Client: What is the target, and where does the binder sit on it?

Consultant: It is a probable inosine/xanthosine triphosphatase. The site is a stretch of strand with flanking helices and loops, which a 67-residue minibinder covers mainly with its first and third helices. All verdicts on binding here, like the structures, come from computation, not measurement.

Client: Here is the target sequence: MKLPKRENFTQQAKELIIVGSLNPVKLQSTEDAFTLAFDRSFHITGVNVPSGVSDQPFGAEETLLGAQNRAKSAKAAFPEADYWVGVEGGVEEDARGLFAFAWVWVLNKNGKHGQAKTSTFYLPEKVAELVKGGMELGQADDEVFSEDNSKQKGGSVGILTKGKLNRTEYYQQAVLLALIPFLQKNLYK

The starting binder, our first baseline, is: NYNDDLYELFKLLREKKKDAIREKLVEAIARNKDNPVLMKMLEHLAEYFIFKIEELIELAEEEEDDD

In silico complex, binder last:
Amino acid sequence: MKLPKRENFTQQAKELIIVGSLNPVKLQSTEDAFTLAFDRSFHITGVNVPSGVSDQPFGAEETLLGAQNRAKSAKAAFPEADYWVGVEGGVEEDARGLFAFAWVWVLNKNGKHGQAKTSTFYLPEKVAELVKGGMELGQADDEVFSEDNSKQKGGSVGILTKGKLNRTEYYQQAVLLALIPFLQKNLYK
Amino acid sequence: NYNDDLYELFKLLREKKKDAIREKLVEAIARNKDNPVLMKMLEHLAEYFIFKIEELIELAEEEEDDD
């Protein structure tokens, strides 16, 4: 059976986005990025879905798989929406240290996808040691930056930039970049 | 929980049961009125289904009073 047309129950001009998370930062950054990308407002909601990867992904491929899984699981939860978004944070080690990033995966109802990664930044050695020891990044931040967390809300990026770049802005850029295939429909399959 | 509410709303939309969607939203609002994140999401869903969030909130409050 075909899903009802928007005119039957959803006479809104605004499309619906489902984020595969209940994290308010991921919801807000997605809403802001879509509004900016398309010059219109959207309805947005989240759904708590598993990433299907470790709680602290290591490496770009595990992190990307987590973002993909969240977007796909969001679609399975509410297939009548117009877009489904997964955002997954991860870390990776190289010769210079441990760095943090997030992947974004965006699906539309035609099966087209977009993807992007945030910029990267290196973590302090104290945070990196805890994360490599098995702690999630947010927990490691709380351990290392106890009293300062109340003054510098916004995750690692907000704390480490002294509020110059908050986590919503940080994810928003990646969501916007993930939307490129939908903005340039003739250039991407 | 909220995930279950969302799954039920999907089922009701597929079955074209607008009155049941409204009733489910009223129930979800009543359960989640103290959670601002979930309330923002429920407002989005209510408007997407072409309901007025204020009316649904009023109905949710009436159901609590009627025990």

What does Phe10Ile do to the binder?

Consultant: It is predicted to be damaging. Phe10, on helix 1, lies against target Phe78, Pro79 and Glu80, whereas isoleucine reaches only Phe78. Binder Leu45 picks up target Phe78, but binder Tyr48 leaves target Thr10. A broad ring probably covers this loop better than a shorter, branched side chain. The baseline stays.

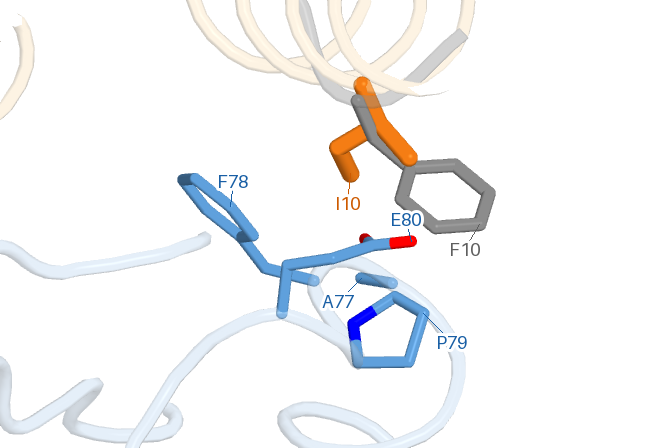
Phe10Ile near target Phe78, Pro79 and Glu80, with the old side chain gray, the new one orange and target residues blue. The close-ups each come from a single predicted structure, whose polar contacts are dashed; the discussion ignores those that don't recur across predictions.

Client: What about Lys16Ile?

Consultant: That is a large predicted loss, so lysine stays. Lys16 sits in the loop after helix 1 with no steady hold on the target, yet the variant cannot be placed with confidence. The contacts do not explain this.

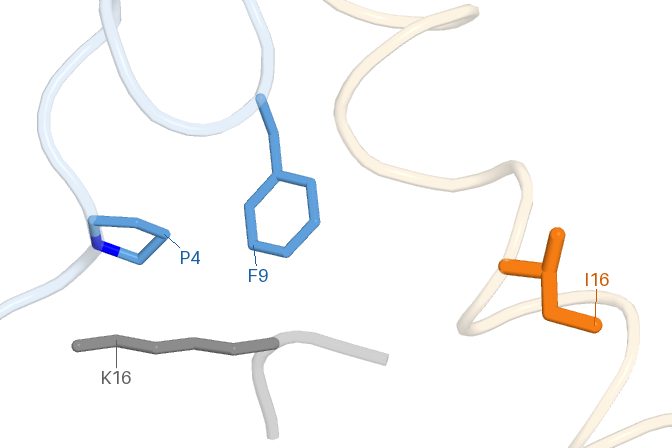
Lys16Ile, overlaid on the baseline pose, near target Pro4 and Phe9.

Client: And Lys40Met+Ile50Phe?

Consultant: This variant is a much poorer predicted binder, with no reliable docked position. In the baseline, Lys40 on helix 3 hydrogen-bonds to target Gln28 and forms a salt bridge with target Glu31, while the binder's loop residue Ile50 touches target Phe9. Methionine cannot replace those polar links, a plausible cause, although the bulkier phenylalanine may also matter. Neither substitution is kept.

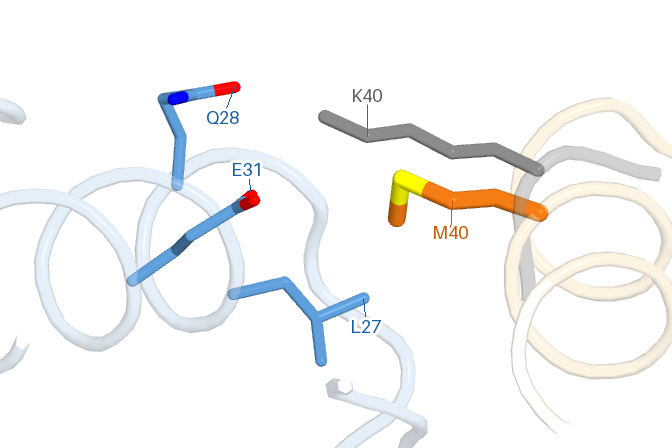
Lys40Met, overlaid on the baseline pose, near target Leu27, Gln28 and Glu31.

Client: How does Leu13Met+Glu47Tyr fare?

Consultant: The modelled interaction gets far weaker, and the pose becomes uncertain. Leu13 on helix 1 meets target Phe9, Phe78 and Glu80 in the baseline, and Glu47 on helix 3 rests against target His43. One substitution adds flexibility, and the other trades an acid for a large ring. Either could be responsible, and both are dropped.

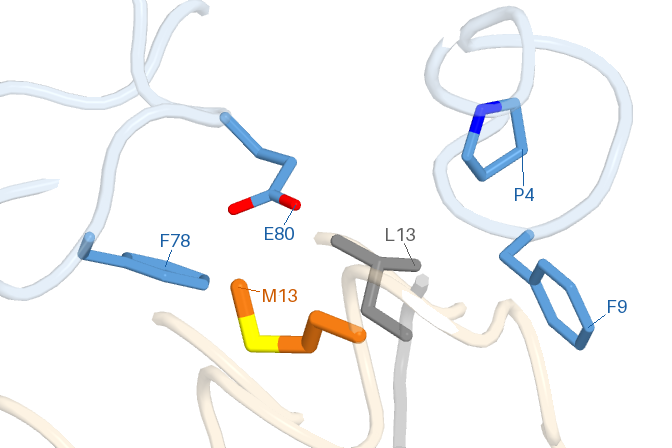
Leu13Met, overlaid on the baseline pose, near target Phe9, Phe78 and Glu80.

Client: What happens with Phe49Trp?

Consultant: It is predicted to be advantageous and becomes the baseline. Phe49 on helix 3 touches target Thr10, but tryptophan has no consistent partner, so the benefit seems indirect. Binder Tyr7 gains target Phe78, binder Leu45 gains target Leu16, and binder Tyr48 hydrogen-bonds to target Asp82. These may outweigh binder Leu13 leaving target Phe78 and Tyr48 leaving Thr10.

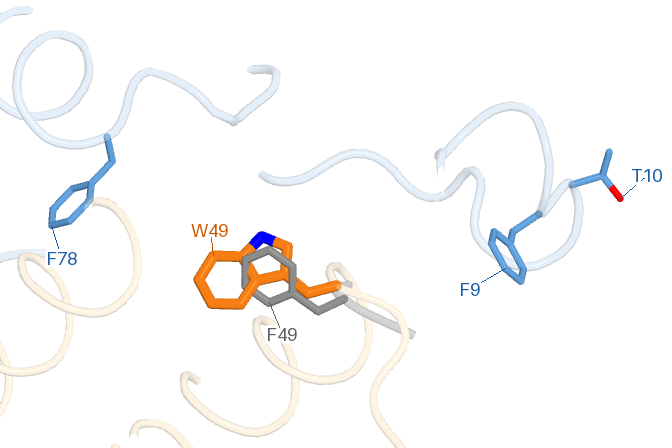
Phe49Trp with target Phe9, Thr10 and Phe78.

Client: On that baseline, what about His44Asn+Tyr48Asp?

Consultant: The pair brings a large predicted loss and is not kept. Both positions are on helix 3. Binder His44 hydrogen-bonds to target His43 and lies against it and Ile44, while binder Tyr48 covers target Glu15, Leu16 and His43 besides bonding to Asp82. The variant has no dependable pose. Losing both rings, and bringing an acid near acidic residues, could explain that, but the effects cannot be separated.

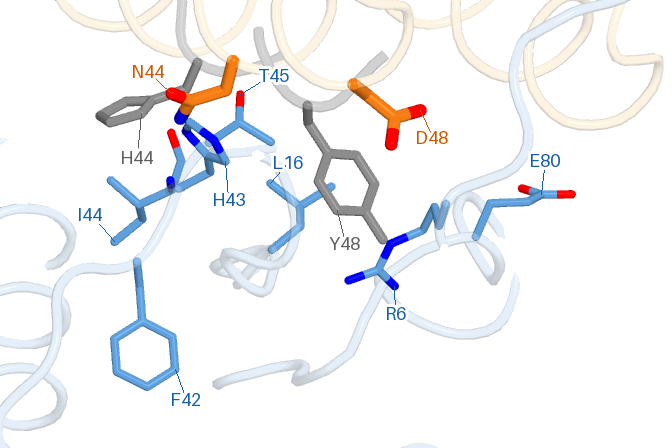
His44Asn+Tyr48Asp, overlaid on the baseline pose, near target Leu16, His43 and Ile44.

Client: And His44Met alone?

Consultant: It is predicted to be severely damaging, and the binder's placement is unreliable. Methionine offers hydrophobic bulk but cannot reproduce the flat ring or its hydrogen bond to target His43. That suggests the position needs histidine's combination of shape and polarity. His44 stays.

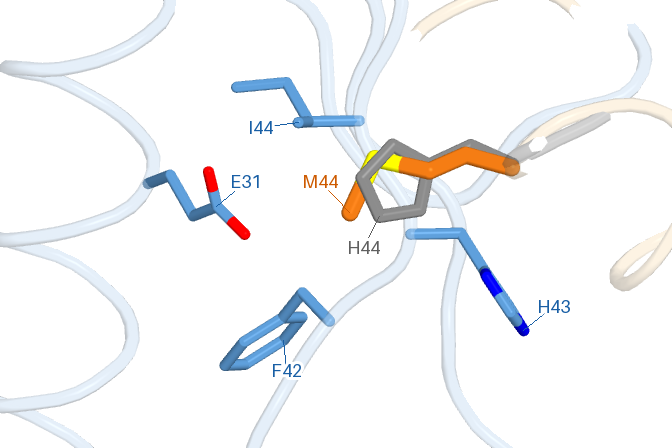
His44Met with target Glu31, Phe42, His43 and Ile44.

Client: What does Glu47Leu do?

Consultant: It gives a far poorer predicted binder, with no settled pose, so Glu47 remains. Glutamate's only steady contact is packing against target His43, which leucine might seem able to supply. My inference is that charge or polarity matters here, which would also fit the earlier variant carrying tyrosine.

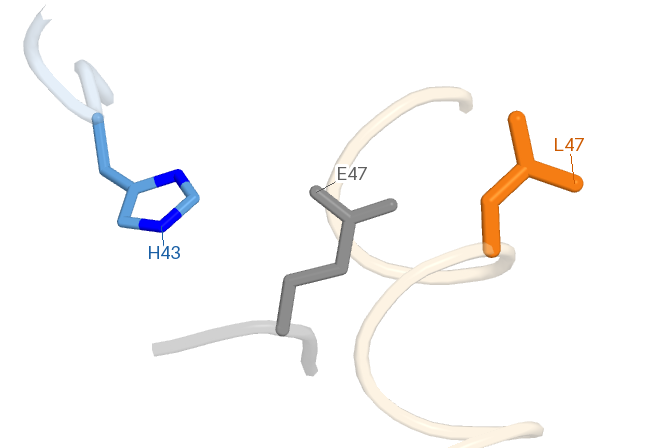
Glu47Leu, overlaid on the baseline pose, beside target His43.

Client: How about Tyr2Arg+Ile50Met?

Consultant: The modelled interaction gets much weaker, and the baseline stands. Tyr2 on helix 1 leans on target Leu22 and hydrogen-bonds to target Thr45, while binder Ile50 meets target Phe9 and Gln12. The variant's pose is too uncertain for new contacts to be read. Charged, flexible arginine may suit Leu22 poorly, but both variants altering Ile50 lose out, so that position may contribute too.

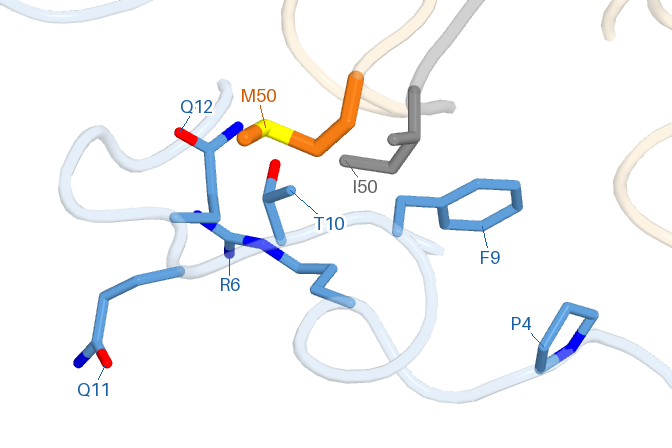
Ile50Met with target Phe9, Thr10 and Gln12.

Client: What comes of Leu13Asn+Trp49Phe?

Consultant: A predicted gain, and both are carried forward. Asn13 gives up leucine's contact with target Glu80, and neither it nor the restored Phe49 steadily touches the target. Elsewhere, binder Leu6 gains target Thr45, binder Phe10 gains target Leu16, and binder His44 hydrogen-bonds to target Glu31. Binder Leu45, Tyr48 and Ile50 lose their links to target Leu16, Asp82 and Phe9, respectively, so the interface appears to resettle. This baseline differs from the start only by Leu13Asn, which therefore accounts for its predicted advantage over the start.

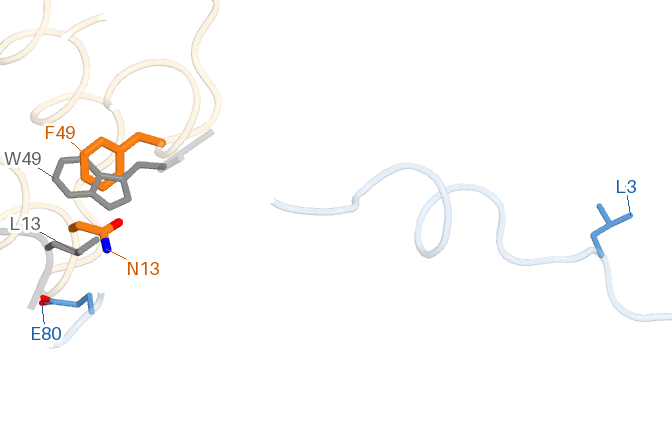
Leu13Asn+Trp49Phe with target Leu3 and Glu80.

Client: And Tyr7Phe+Tyr48Arg?

Consultant: That variant is a poorer predicted binder, so both tyrosines stay. Phe7 on helix 1 still meets target Ala77 and Phe78. Arg48 keeps target Leu16 and His43 and adds a hydrogen bond to the backbone of target Glu80. However, binder Leu6 and Leu45 both come off target Thr45. The new bond may not repay that lost packing, though neither substitution can be singled out.

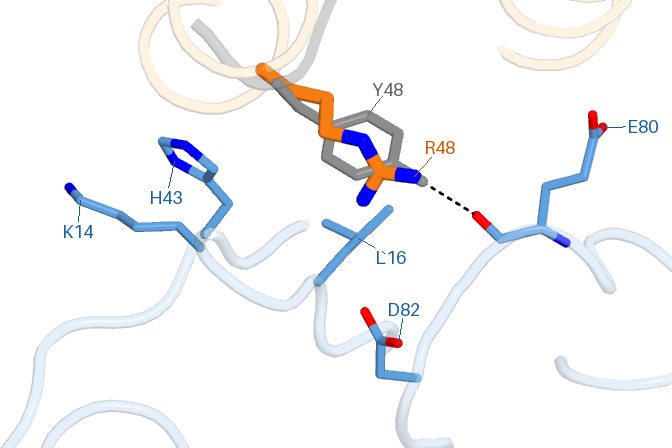
Tyr48Arg with target Leu16, His43 and Glu80.

Client: What about Met41Thr?

Consultant: It is predicted to be damaging and is dropped. Met41 extends from helix 3 to target Leu22, Leu27, Thr45 and Gly46, while threonine reaches only Thr45. Binder Leu38 picks up Leu22, but binder Asn3 loses its packing against target Asn48, and binder Leu6 leaves Thr45. This largely hydrophobic patch seems to need a long nonpolar side chain.

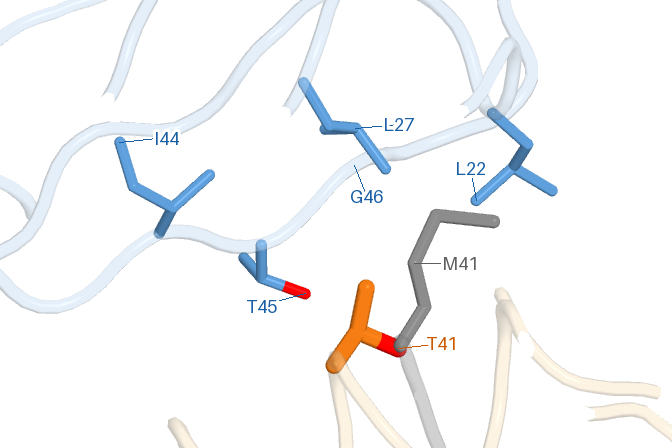
Met41Thr with target Leu22, Leu27, Thr45 and Gly46.

Client: How does Leu6Val+Glu62Arg compare?

Consultant: The modelled interaction gets stronger, making this the new baseline. On helix 1, the smaller Val6 keeps target Val47 and Phe78 but gives up Thr45. Position 62, on helix 4, has no stable target contact with either side chain. The contacts offer no clear explanation. Valine may fit more comfortably, or the charge reversal may help indirectly.

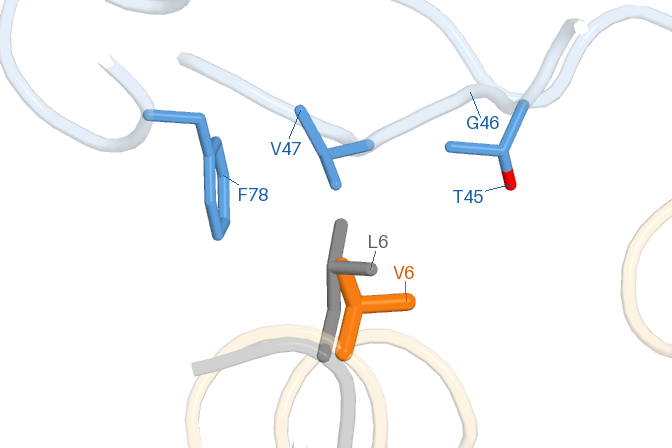
Leu6Val with target Thr45, Val47 and Phe78.

Client: What happens with Asn3Leu+Tyr7Trp?

Consultant: It is a predicted loss, and neither is kept. Asn3 on helix 1 sits against target Asn48 and hydrogen-bonds to its backbone. Leucine's side chain cannot make that bond and meets target Val47 and Phe78 instead. Binder Trp7 holds Phe78 but loses target Ala77, and binder Arg14 loses its hydrogen bond to the Ala77 backbone. The missing backbone bonds are a plausible cost, with either substitution possibly involved.

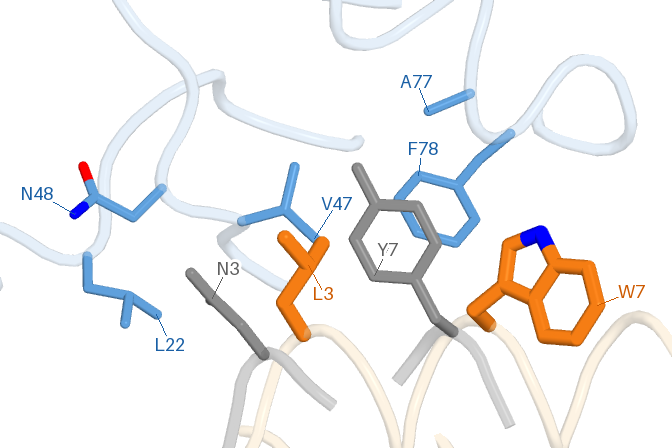
Asn3Leu+Tyr7Trp with target Val47, Asn48, Ala77 and Phe78.

Client: And Asn3Val by itself?

Consultant: It makes a poorer predicted binder, so Asn3 stays. Valine touches target Val47 in place of Asn48, binder Val6 loses Val47, and the bond from binder Arg14 to target Ala77 again disappears. This single substitution supports the idea that nonpolar contact does not replace asparagine's hydrogen bond.

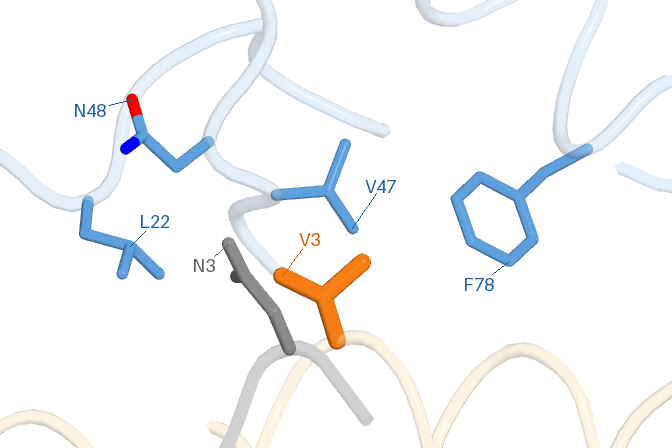
Asn3Val with target Leu22, Val47, Asn48 and Phe78.

Client: What does Val6Ala+Leu45Ile do?

Consultant: It is predicted to be highly damaging, and the baseline holds. Binder Ala6 retains target Phe78 but no longer reaches Val47, while Ile45 on helix 3 touches target Thr45 as leucine does. The hydrogen bonds from binder Arg14 to target Ala77 and from binder His44 to target Glu31 both go. Alanine may be too small, or isoleucine's branching near the backbone may shift the helix.

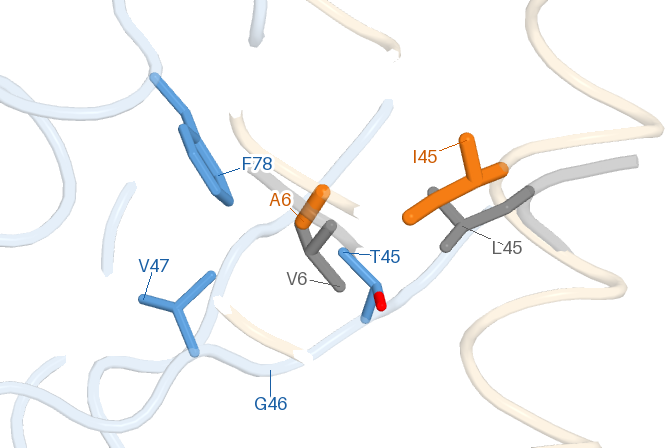
Val6Ala+Leu45Ile with target Thr45, Val47 and Phe78.

Client: Which design is best overall?

Consultant: The one carrying Leu6Val+Leu13Asn+Glu62Arg. It is a far better predicted binder than the start, and its interface is modelled with confidence. Its sequence is: NYNDDVYELFKLNREKKKDAIREKLVEAIARNKDNPVLMKMLEHLAEYFIFKIEELIELAEREEDDD

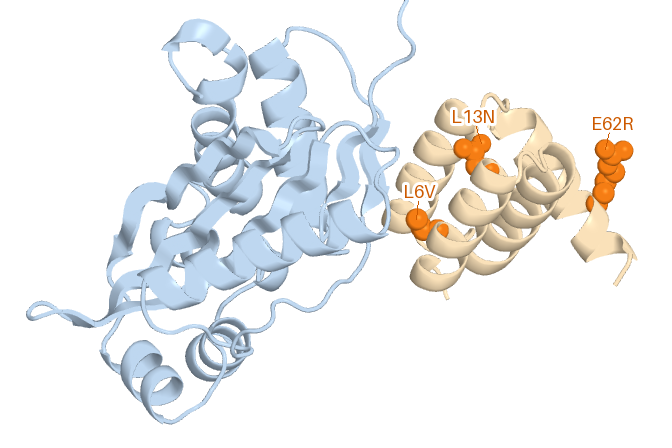
The whole final complex, with the target pale blue, the binder pale orange and side chains that differ from the start as orange spheres.

Client: So what does this target want from a binder?

Consultant: On helix 1, the predictions favor aromatic Tyr7 and Phe10 around target Phe78, with a medium-sized hydrophobic residue such as Val6 reaching target Val47. Polar links frame that packing: binder Tyr2 to target Thr45, binder Asn3 to the backbone of target Asn48, and binder Arg14 to the backbone of target Ala77 and, by a salt bridge, to target Glu80. At binder position 13, they prefer asparagine to leucine, even without a contact.

On helix 3, they favor long, nonpolar Met41 against target Leu22 and Leu27, and the hydrogen-bonding ring of His44 between target Glu31 and His43. Acidic Glu47 and aromatic Tyr48 on the binder also flank His43. Binder Leu45 covers Thr45, and positively charged Lys40 pairs with target Gln28 and Glu31.

They disfavor shrinking binder Phe10 or Met41 and putting nonpolar side chains in place of binder Asn3, His44, Glu47 or even the noncontacting Lys16. Preferences at binder positions 2, 6, 7, 40, 45, 48, 50 and 62 are less certain because they rest on paired substitutions, and Arg14's role is inferred from contacts alone.